Substitutions in an antibody Fv designed against CsoR

The target is the copper-sensing transcriptional repressor CsoR from a candidate-phylum bacterium.

Target sequence: MAQNHANRDKAVINFKKAQTHLARIQKMLSEDAYCVDIMQQNLAVIGLLKSAHKMLMEDHLHSCFQSAMQSDDNKVKSKMTDEILTVMNLLNR

Starting Fv, with heavy (HC) and light (LC) chains each numbered sequentially: VH: EVKLEESGAELVRPGASVTLSCAASGYNFLSGSLHWVKQPPVGGLEWIGTLIPYSGRTAYNQNFKGRATLTADKSSSTAYMELRSLTSEDSAVYYCTREGLLVTQDGYFPSIAYWGQGTSVTVSS VL: DIQMTQSPSSLSASLGGKVTITCQSSQDDVFELGWYQHKPGKGPRLLIHYVDEQLPDIPSRFSGSGSGRDYSFSISNLEPEDTATYYCLQYFNNPPTFGAGTKLELK

A model of the two together, with the target as the first chain:
């Protein structure tokens, strides 16, 4: 489907936004900005990173993961499934 | 709700000084920053300077450095701009505006969303 | 300083039509960027912030997009109330800087 590059491009934008936003947080710290504002900015960065992670997961599921599940190689299927479960567990901790 | 109420119109002589005020309400005055912006009769908007109420730190446009002073009174939630050595080119509408956090899908992001109504300054010979 | 080059400087358009205004930044990925409508006697009104995020009370016919150095603002289904001057503003770095403005008039 027409999602081949859309999720990846959106994830790149979110990572770029997060990178620039971390620079703003450092600037706010150097300017002695209100600490609650700084903490809320940190939460915004976390939100951007989680959104990018979701986009990458969706891209993987619609591409490489789906192709691996159609293969006859059970070792490849098991490895790919374990990789996904590992990443999901790390995200939820 | 968030309001920025600016002082009334000023008619001043060349060479004089003027002090404009911006009374803030409806939010934590210590949160975010305040900007002052000039709108000349002809031309576009020009940033003058920024004040961070929590720390008192300021930054100024090079074109106004030495002539503009930004201060705030935390107890009255009011920001002030003094503009000195006025000329006819300073005749303009002056806005205060708040840069603060707005909620989006991805969290709270800084935005310059709330503006005062503007203060008209006329410098006449 | 980040320079914002806005074009065109003026537009004439028909009711119900669509216009697009552009800003080009002197630096990549200026995501703290807003689009403002400015009418005489009023403070600027924020329509779009963070490049492409519409504020809650703003009609959907106002939209923004862009990345890299190129940012666009569009108004579709033009109405008489859309006669105004429009500005882009970056507040990523101090000093915040405005585009030169675009005067929109409806015929």
């Amino acid at each position: 489907m027409a999602q081949n590059h859309a999720n990846r491009d959106k994830a790149v934008i979110n990572f770029k936004k997060a990178q620039t936003h971390l620079a703003r947080i450092q600037k706010m710290l150097s300017e002695d900005a209100y600490c609650v504002d700084i903490m809320q900015q940190n939460l915004a960065v976390i939100g951007l990173l989680k959104s990018a992670h979701k986009m990458l997961m969706e891209d993987h599921l619609h591409s490489c993961f789906q192709s691996a599940m159609q293969s006859d190689d059970n070792k490849v299927k098991s490895k790919m499934t374990d990789e996904i479960l590992t990443v999901m567990n790390l995200l939820n901790r | 709700e968030v309001k920025l109420e600016e002082s009334g119109a000023e008619l001043v002589r060349p060479g004089a000084s003027v002090t404009l005020s911006c009374a803030a309400s409806g939010y934590n005055f210590l949160s975010g920053s305040l900007h002052w912006v000039k709108q000349p009769p002809v031309g576009g908007l020009e940033w003058i300077g920024t004040l961070i109420p929590y720390s008192g730190r300021t930054a100024y446009n090079q074109n106004f450095k030495g002539r503009a002073t930004l201060t705030a009174d935390k107890s009255s939630s009011t920001a002030y701009m003094e503009l000195r050595s006025l000329t006819s080119e300073d005749s303009a509408v002056y806005y205060c505006t708040r840069e603060g956090l707005l909620v989006t899908q991805d969290g709270y992001f800084p935005s310059i969303a709330y503006w005062g109504q503007g203060t008209s300054v006329t410098v006449s010979s | 300083d980040i320079q914002m080059t806005q074009s065109p400087s003026s537009l004439s358009a028909s009711l119900g039509g669509k216009v697009t205004i552009t800003c080009q930044s002197s630096q990549d990925d200026v995501f703290e960027l807003g689009w403002y409508q400015h009418k005489p006697g009023k403070g600027p009104r924020l329509l779009i912030h963070y490049v492409d995020e519409q504020l809650p009370d703003i009609p959907s016919r106002f939209s923004g997009s862009g990345s890299g150095r190129d940012y666009s603002f569009s108004i579709s289904n033009l109405e008489p109330e859309d006669t105004a001057t429009y500005y882009c503003l970056q507040y990523f770095n101090n000093p915040p800087t405005f585009g030169a403005g675009t005067k929109l008039e409806l015929k």

All structures and effects on binding are computed, and should be read as plausible estimates rather than measurements.

The first variant, HC Glu99 to Leu, HC Gly107 to Thr and LC Phe92 to Asn, is predicted to bind about as tightly as the starting design, which remains the incumbent. HC Leu99 gives up a salt bridge to target Arg24, HC Thr107 makes no stable contact, and LC Asn92 only grazes target Thr20, where the phenyl ring rested. New packing on target Thr20 and Ala44 by other residues may compensate.

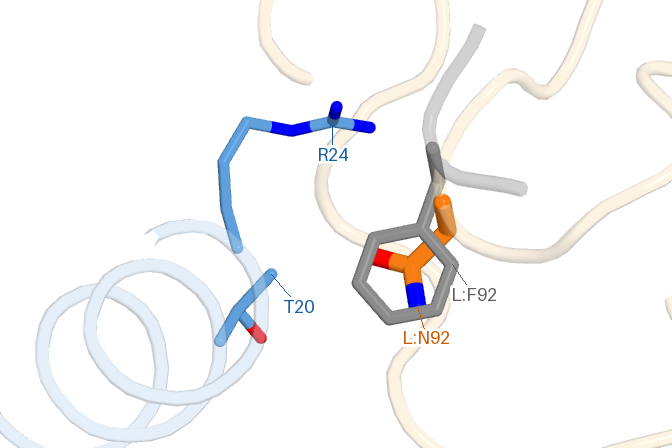
LC Phe92 to Asn beside target Thr20 and Arg24, with the old side chain gray, the new one orange and target residues blue. Each close-up shows one of several predicted models, with close polar atoms joined by dashes; some don't hold up in repeat predictions, and the text doesn't count them.

Combining HC Gly32 to Asn, HC Tyr54 to Phe and HC Arg57 to Thr gives weaker predicted binding. The variant cannot be placed reliably on the target. In the incumbent, the HC Gly32 backbone hydrogen-bonds to target Asp37 and HC Arg57 pairs with target Asp32, so crowding the former or losing the latter's charge could be responsible.

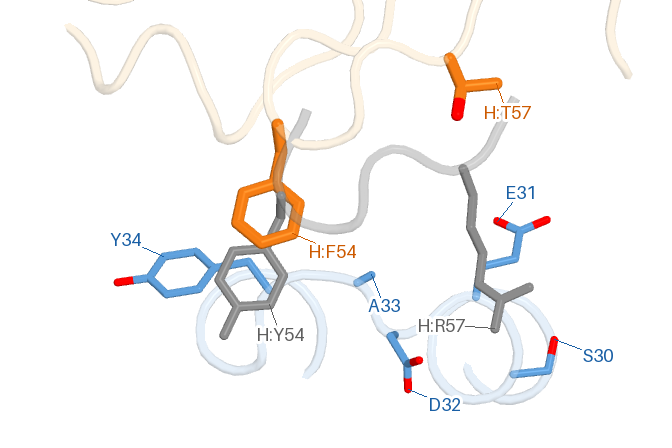
HC Tyr54 to Phe and HC Arg57 to Thr beside target Ser30 through Tyr34.

With HC Gly32 to Asn, HC Asp106 to Leu and LC Phe31 to Glu, the Fv is predicted to bind far more weakly. Its new contacts are uncertain. Besides altering the glycine, it removes a ring that lies against target Ile13, Lys16 and Lys17. Glutamate matches the lysines in charge but would offer less nonpolar surface to their long side chains.

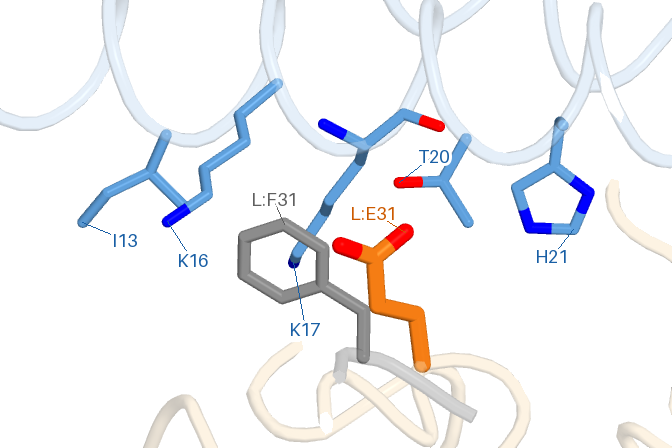
LC Phe31 to Glu near target Ile13, Lys16 and Lys17.

HC Ser31 to Tyr with HC Tyr54 to Ser weakens predicted binding. Both original residues touch target Tyr34, and the serine also hydrogen-bonds to target Asp37. No dependable complex emerges, but the result suggests that the small and large side chains cannot simply trade places.

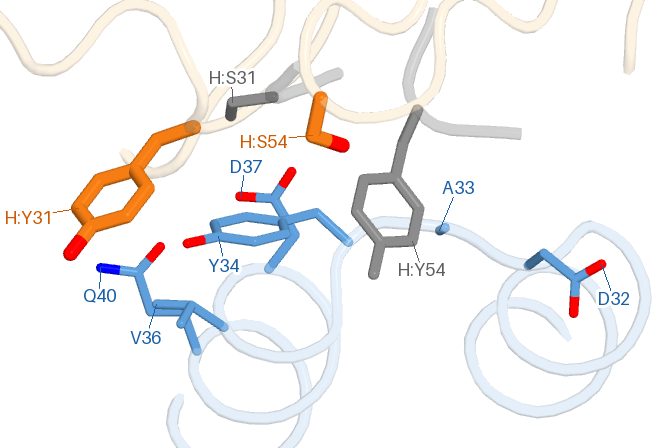
HC Ser31 to Tyr and HC Tyr54 to Ser around target Tyr34 and Asp37.

HC Ile52 to Val, HC Phe109 to Tyr and LC Phe92 to Arg leave predicted binding essentially unchanged. The shorter HC Val52 loses target Glu31, HC Tyr109 keeps target Leu48 but not His21 or Ala44, and LC Arg92 merely brushes the surface. A new hydrogen bond from LC Tyr50 to target His21 and a salt bridge from LC Glu53 to target Lys17 may offset these losses.

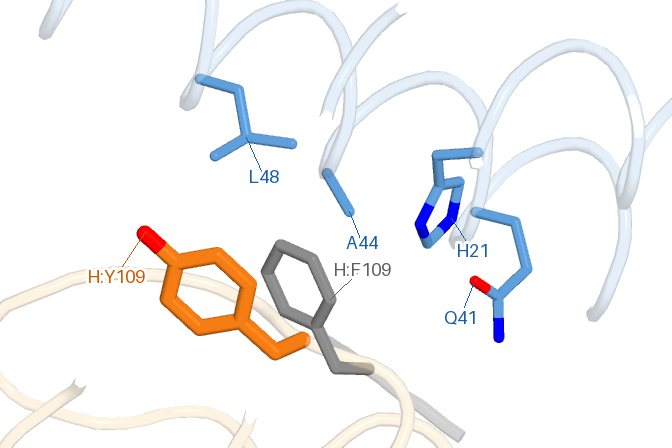
HC Phe109 to Tyr among target His21, Gln41, Ala44 and Leu48.

The variant carrying HC Gly32 to Arg, HC Ser55 to Ala and HC Leu101 to Glu is predicted to bind more weakly. Its placement is unresolved, leaving only the old contacts as a guide. Alanine cannot keep the serine's hydrogen bond to the target Glu31 backbone, and glutamate puts charge where leucine meets target Gln40 and Gln41. Arginine might attract target Asp37 but may not fit.

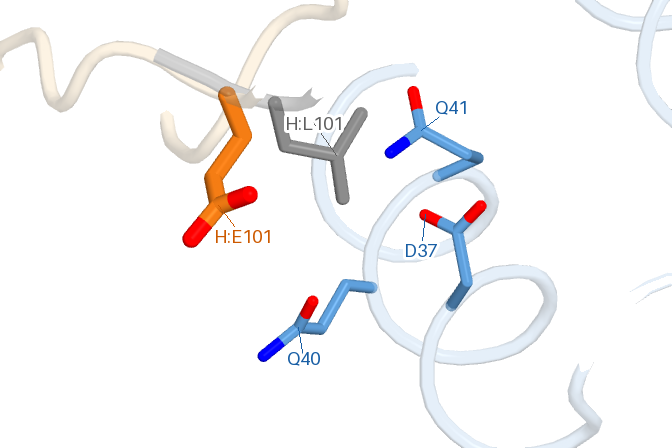
HC Leu101 to Glu near target Asp37, Gln40 and Gln41.

Changing HC Asn28 to Ser, HC Pro110 to Gly and LC Phe31 to Tyr lowers predicted affinity. The bound arrangement is unclear. The proline sits against target His21, Arg24 and Gln41, and glycine would remove that surface and loosen the loop, although the other substitutions may contribute.

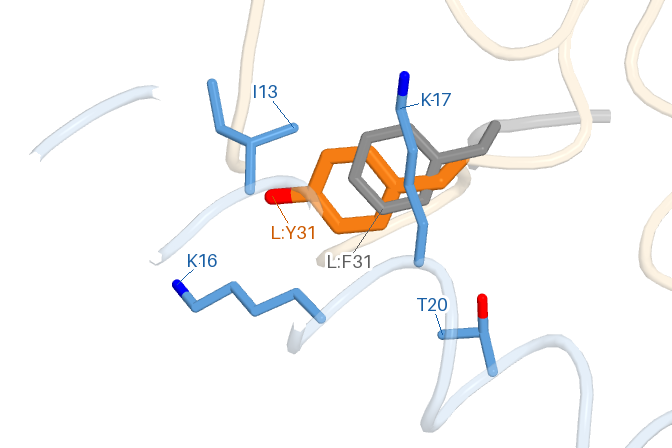
LC Phe31 to Tyr beside target Ile13, Lys16, Lys17 and Thr20.

LC Tyr50 to Phe with LC Asn94 to Arg is predicted to bind much like the incumbent. LC Phe50 retains contact with target Lys17 and adds His21 and Leu48. LC Arg94 forms a salt bridge with target Glu31 but approaches the like-charged target Lys27. That repulsion, and a lost backbone hydrogen bond from HC Tyr108 to target Gln41, may cancel the gains.

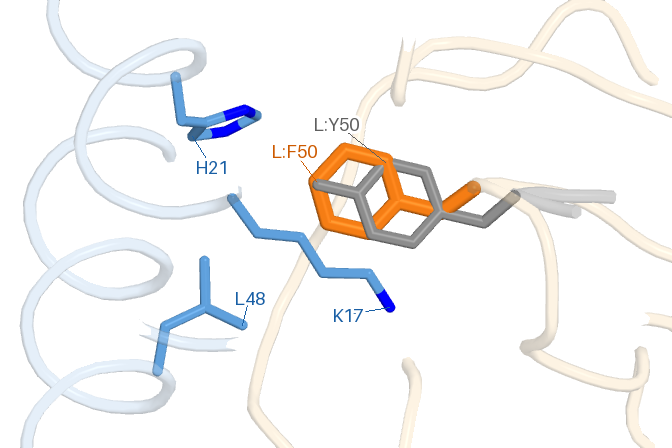
LC Tyr50 to Phe with target Lys17, His21 and Leu48.

For HC Ser31 to Asp, HC Gly32 to Ser and HC Ser55 to Asn, predicted binding is much weaker. There is no trustworthy structure to inspect. HC Asp31 would replace a hydrogen-bond partner of target Asp37 with a repelling charge, while HC Ser32 adds a side chain where the backbone approaches that same aspartate.

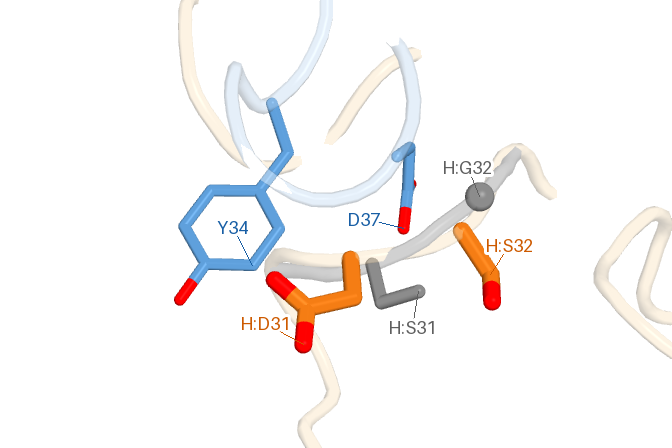
HC Ser31 to Asp and HC Gly32 to Ser, overlaid on the incumbent's pose, near target Tyr34 and Asp37.

The variant with HC Leu30 to Ile and HC Pro110 to Leu is predicted to bind more tightly and becomes the incumbent. HC Ile30 settles against target Tyr34, which leucine scarcely reached. HC Leu110 contacts target Asp37 and Gln41, and its backbone hydrogen-bonds to target Arg24 and Gln41. Replacing proline frees a backbone NH and relaxes the loop's geometry, which may permit these bonds, but neither substitution is tested alone.

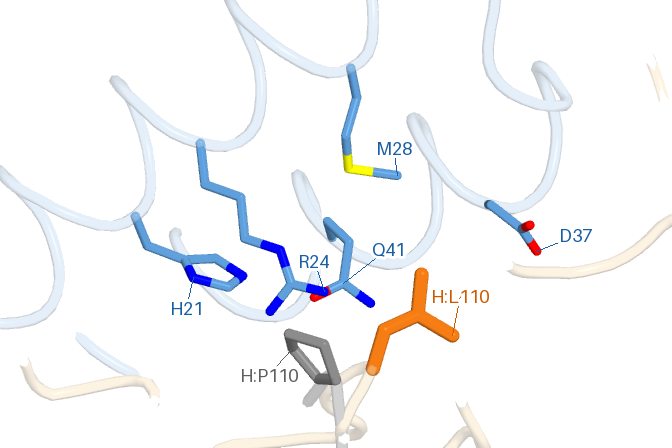
HC Pro110 to Leu among target His21, Arg24, Met28, Asp37 and Gln41.

Introducing HC Gly32 to Asp, LC Tyr50 to Phe and LC Asp52 to Ser sharply weakens predicted binding. No reliable binding mode is found. LC Phe50 was tolerated in an earlier combination and LC Asp52 only skims target Lys17, so suspicion falls on HC Asp32, which would bring bulk and negative charge next to target Asp37.

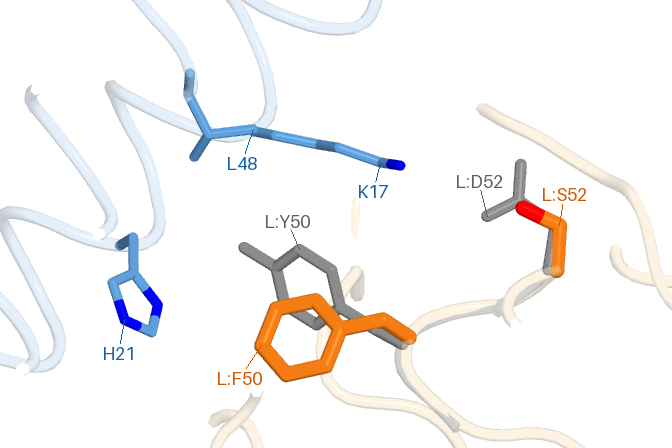
LC Tyr50 to Phe and LC Asp52 to Ser, overlaid on the incumbent's pose, near target Lys17, His21 and Leu48.

HC Ile30 to Asn, HC Gly32 to Pro and HC Tyr54 to Met yield a variant expected to bind more weakly. HC Asn30 largely withdraws from target Tyr34, while HC Met54 keeps that contact but loses target Ala33. HC Pro32 touches target Asp37 without the former hydrogen bond, consistent with proline's lack of a backbone NH.

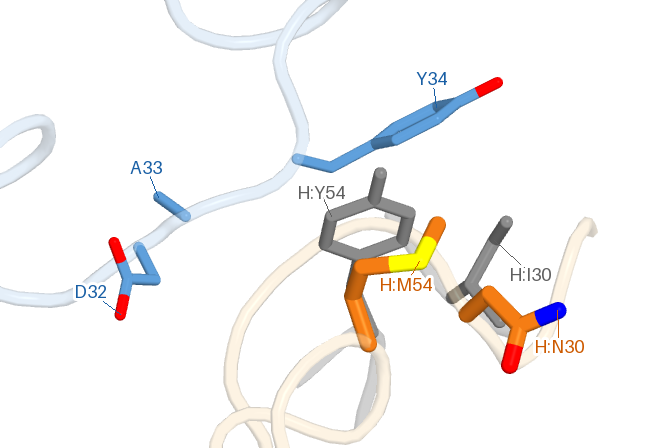
HC Tyr54 to Met and HC Ile30 to Asn beside target Asp32, Ala33 and Tyr34.

Predicted affinity falls with HC Asp106 to Ser, HC Leu110 to Glu and LC Phe31 to Leu. HC Ser106 loses the hydrogen bond to target Ser51 and most contact with target Leu48. HC Glu110 keeps the backbone bond to target Gln41 but not to Arg24, and lies near target Asp37, where repulsion is likely. LC Leu31 preserves the contacts with target Lys16 and Lys17, making the heavy-chain changes the likelier causes.

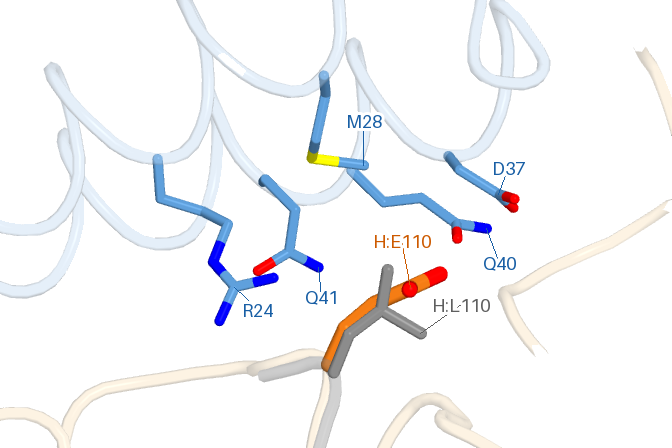
HC Leu110 to Glu near target Arg24, Asp37 and Gln41.

With HC Ser33 to Tyr, HC Tyr108 to Leu and LC Glu32 to Ile, the Fv is predicted to bind more tightly, and all three are carried forward. HC Tyr33 reaches target Glu31 and Ala33 and hydrogen-bonds to the glutamate, whereas serine had no lasting contact. HC Leu108 retains the backbone bond to target Gln41. LC Ile32 trades a hydrogen bond to target His21 for packing across target Thr20, His21 and Arg24. The added coverage at either site could explain the gain.

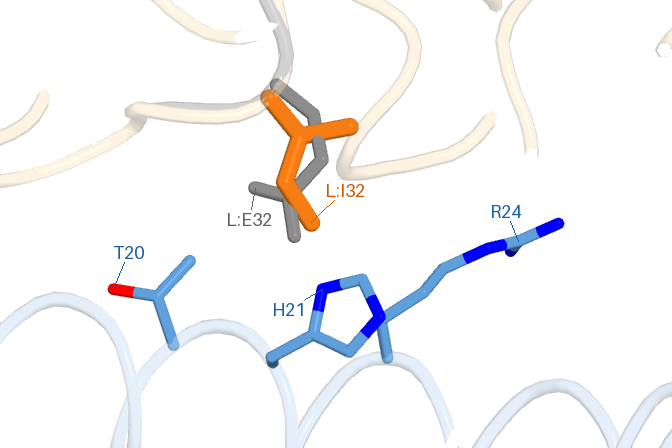
LC Glu32 to Ile beside target Thr20, His21 and Arg24.

HC Val103 to Pro, HC Gly107 to Leu and LC Asn94 to Asp make no appreciable difference to predicted binding. Neither heavy-chain position steadily engages the target before or after. LC Asp94 gains a salt bridge to target Lys27 but sits near target Glu31, formerly a hydrogen-bond partner. This mirrors the arginine tried here: either charge appears to meet both attraction and repulsion.

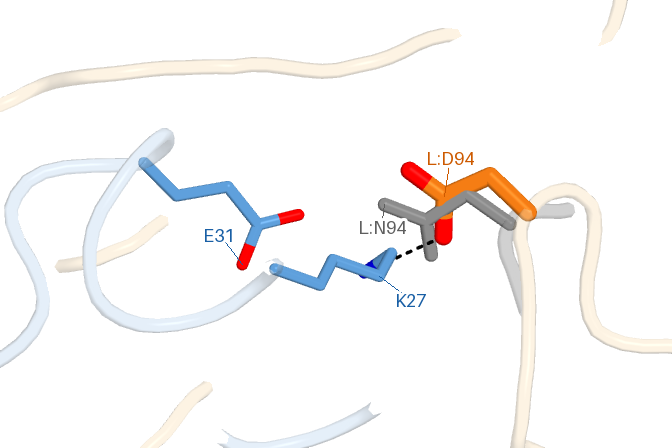
LC Asn94 to Asp with target Lys27 and Glu31.

The combination of HC Phe109 to Ser, LC Phe31 to Gln and LC Ile32 to Gln is predicted to bind more weakly. HC Ser109 gains a backbone bond to target Gln41 but abandons target His21, Ala44 and Leu48. LC Gln31 loses target Ile13 and Lys16, and LC Gln32 hydrogen-bonds to target Thr20 and His21. The new polar bonds apparently do not repay the lost nonpolar contact.

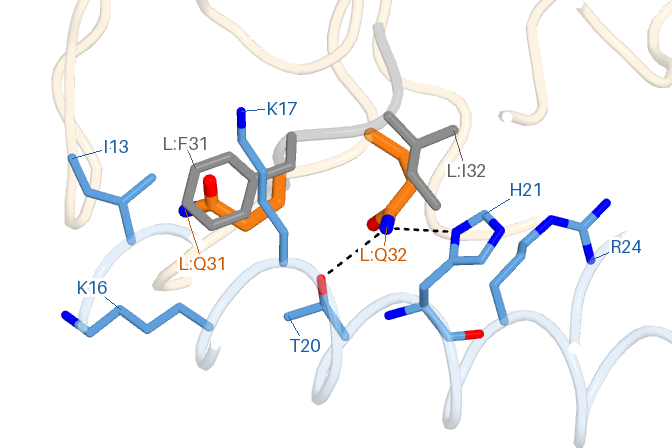
LC Phe31 to Gln and LC Ile32 to Gln along target Ile13, Lys16, Lys17, Thr20, His21 and Arg24.

HC Asp106 to Tyr, HC Phe109 to Val and LC Ile32 to Asp tighten predicted binding, giving a new incumbent. HC Tyr106 spreads over target Asn14, Gly47, Leu48 and Ser51, hydrogen-bonding to Asn14 instead of Ser51. HC Val109 retains only target His21, a reduction the tyrosine may make affordable. LC Asp32 exchanges broader packing for a salt bridge to target Arg24. Their individual contributions cannot be separated.

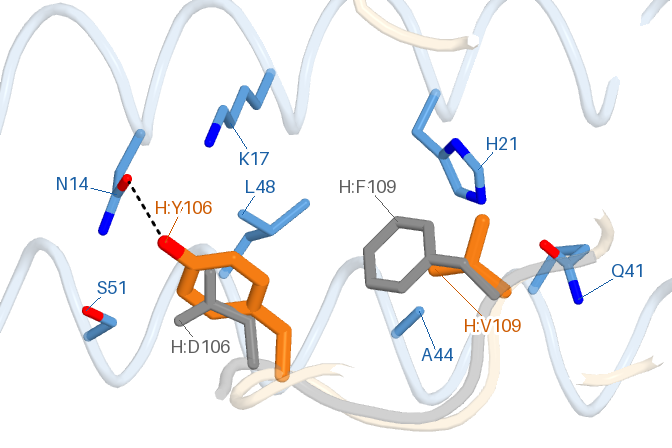
HC Asp106 to Tyr and HC Phe109 to Val near target Asn14, His21, Leu48 and Ser51.

LC Asp29 to Ile with LC Phe92 to Tyr is predicted to bind far more weakly. LC Ile29 loses marginal contacts with target Lys16 and Thr20. LC Tyr92 keeps target Thr20, but neither it nor LC Asp32 now packs against target Arg24. These modest changes do not readily explain so large an effect.

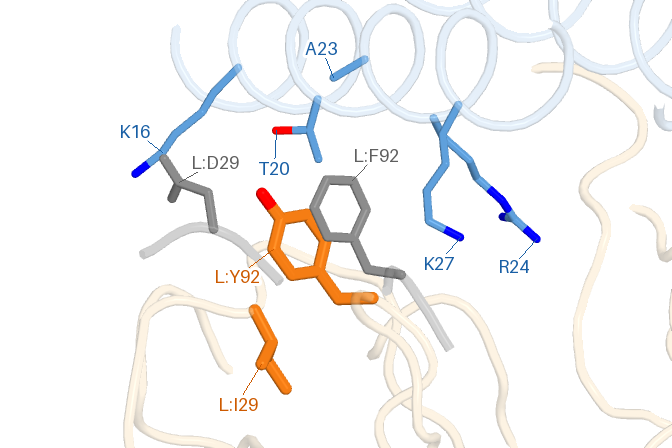
LC Phe92 to Tyr and LC Asp29 to Ile near target Lys16, Thr20 and Arg24.

The best design overall, predicted to bind far more tightly than the start, carries HC Ile30, Tyr33, Tyr106, Leu108, Val109 and Leu110, together with LC Asp32.

Final sequence: VH: EVKLEESGAELVRPGASVTLSCAASGYNFISGYLHWVKQPPVGGLEWIGTLIPYSGRTAYNQNFKGRATLTADKSSSTAYMELRSLTSEDSAVYYCTREGLLVTQYGLVLSIAYWGQGTSVTVSS VL: DIQMTQSPSSLSASLGGKVTITCQSSQDDVFDLGWYQHKPGKGPRLLIHYVDEQLPDIPSRFSGSGSGRDYSFSISNLEPEDTATYYCLQYFNNPPTFGAGTKLELK

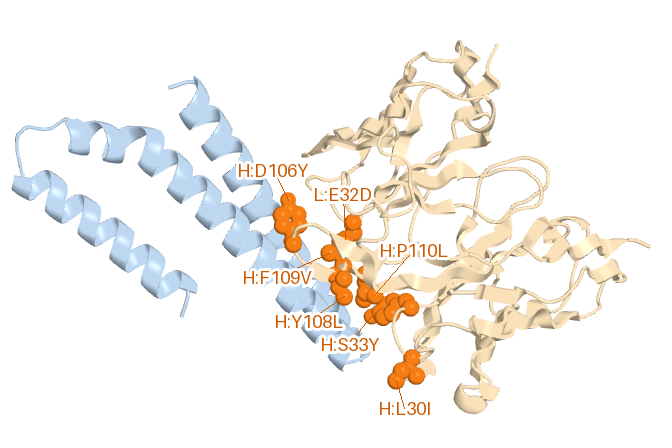
The final complex, with the target pale blue, the binder pale orange and side chains that differ from the start as orange spheres.

The predictions favor a binder that meets target Asp37 with small, neutral residues, HC Ser31 and Gly32. The neighboring target stretch from Glu31 to Tyr34 suits larger side chains: HC Ile30, Tyr33 and Tyr54 for packing, and HC Arg57 for a complementary charge. Target Gln41 takes backbone hydrogen bonds from HC Leu108 and Leu110, while the aromatic HC Tyr106 spans target Asn14 and Leu48. Target Arg24 is met by the acidic HC Glu99 and LC Asp32 and by the ring of LC Phe92. Nonpolar residues appear preferable at HC 109, against target His21, and at LC 31, against target Lys16 and Lys17.

The predictions argue against replacing HC Gly32, since every variant doing so fares worse, albeit always with other substitutions present. They also disfavor acidic residues near target Asp37 and broad exchanges of nonpolar contact for polar side chains. A charge at LC 94, between oppositely charged target residues, brings no evident benefit, and LC Asp29 and Phe92 are best retained, although the reason is unclear.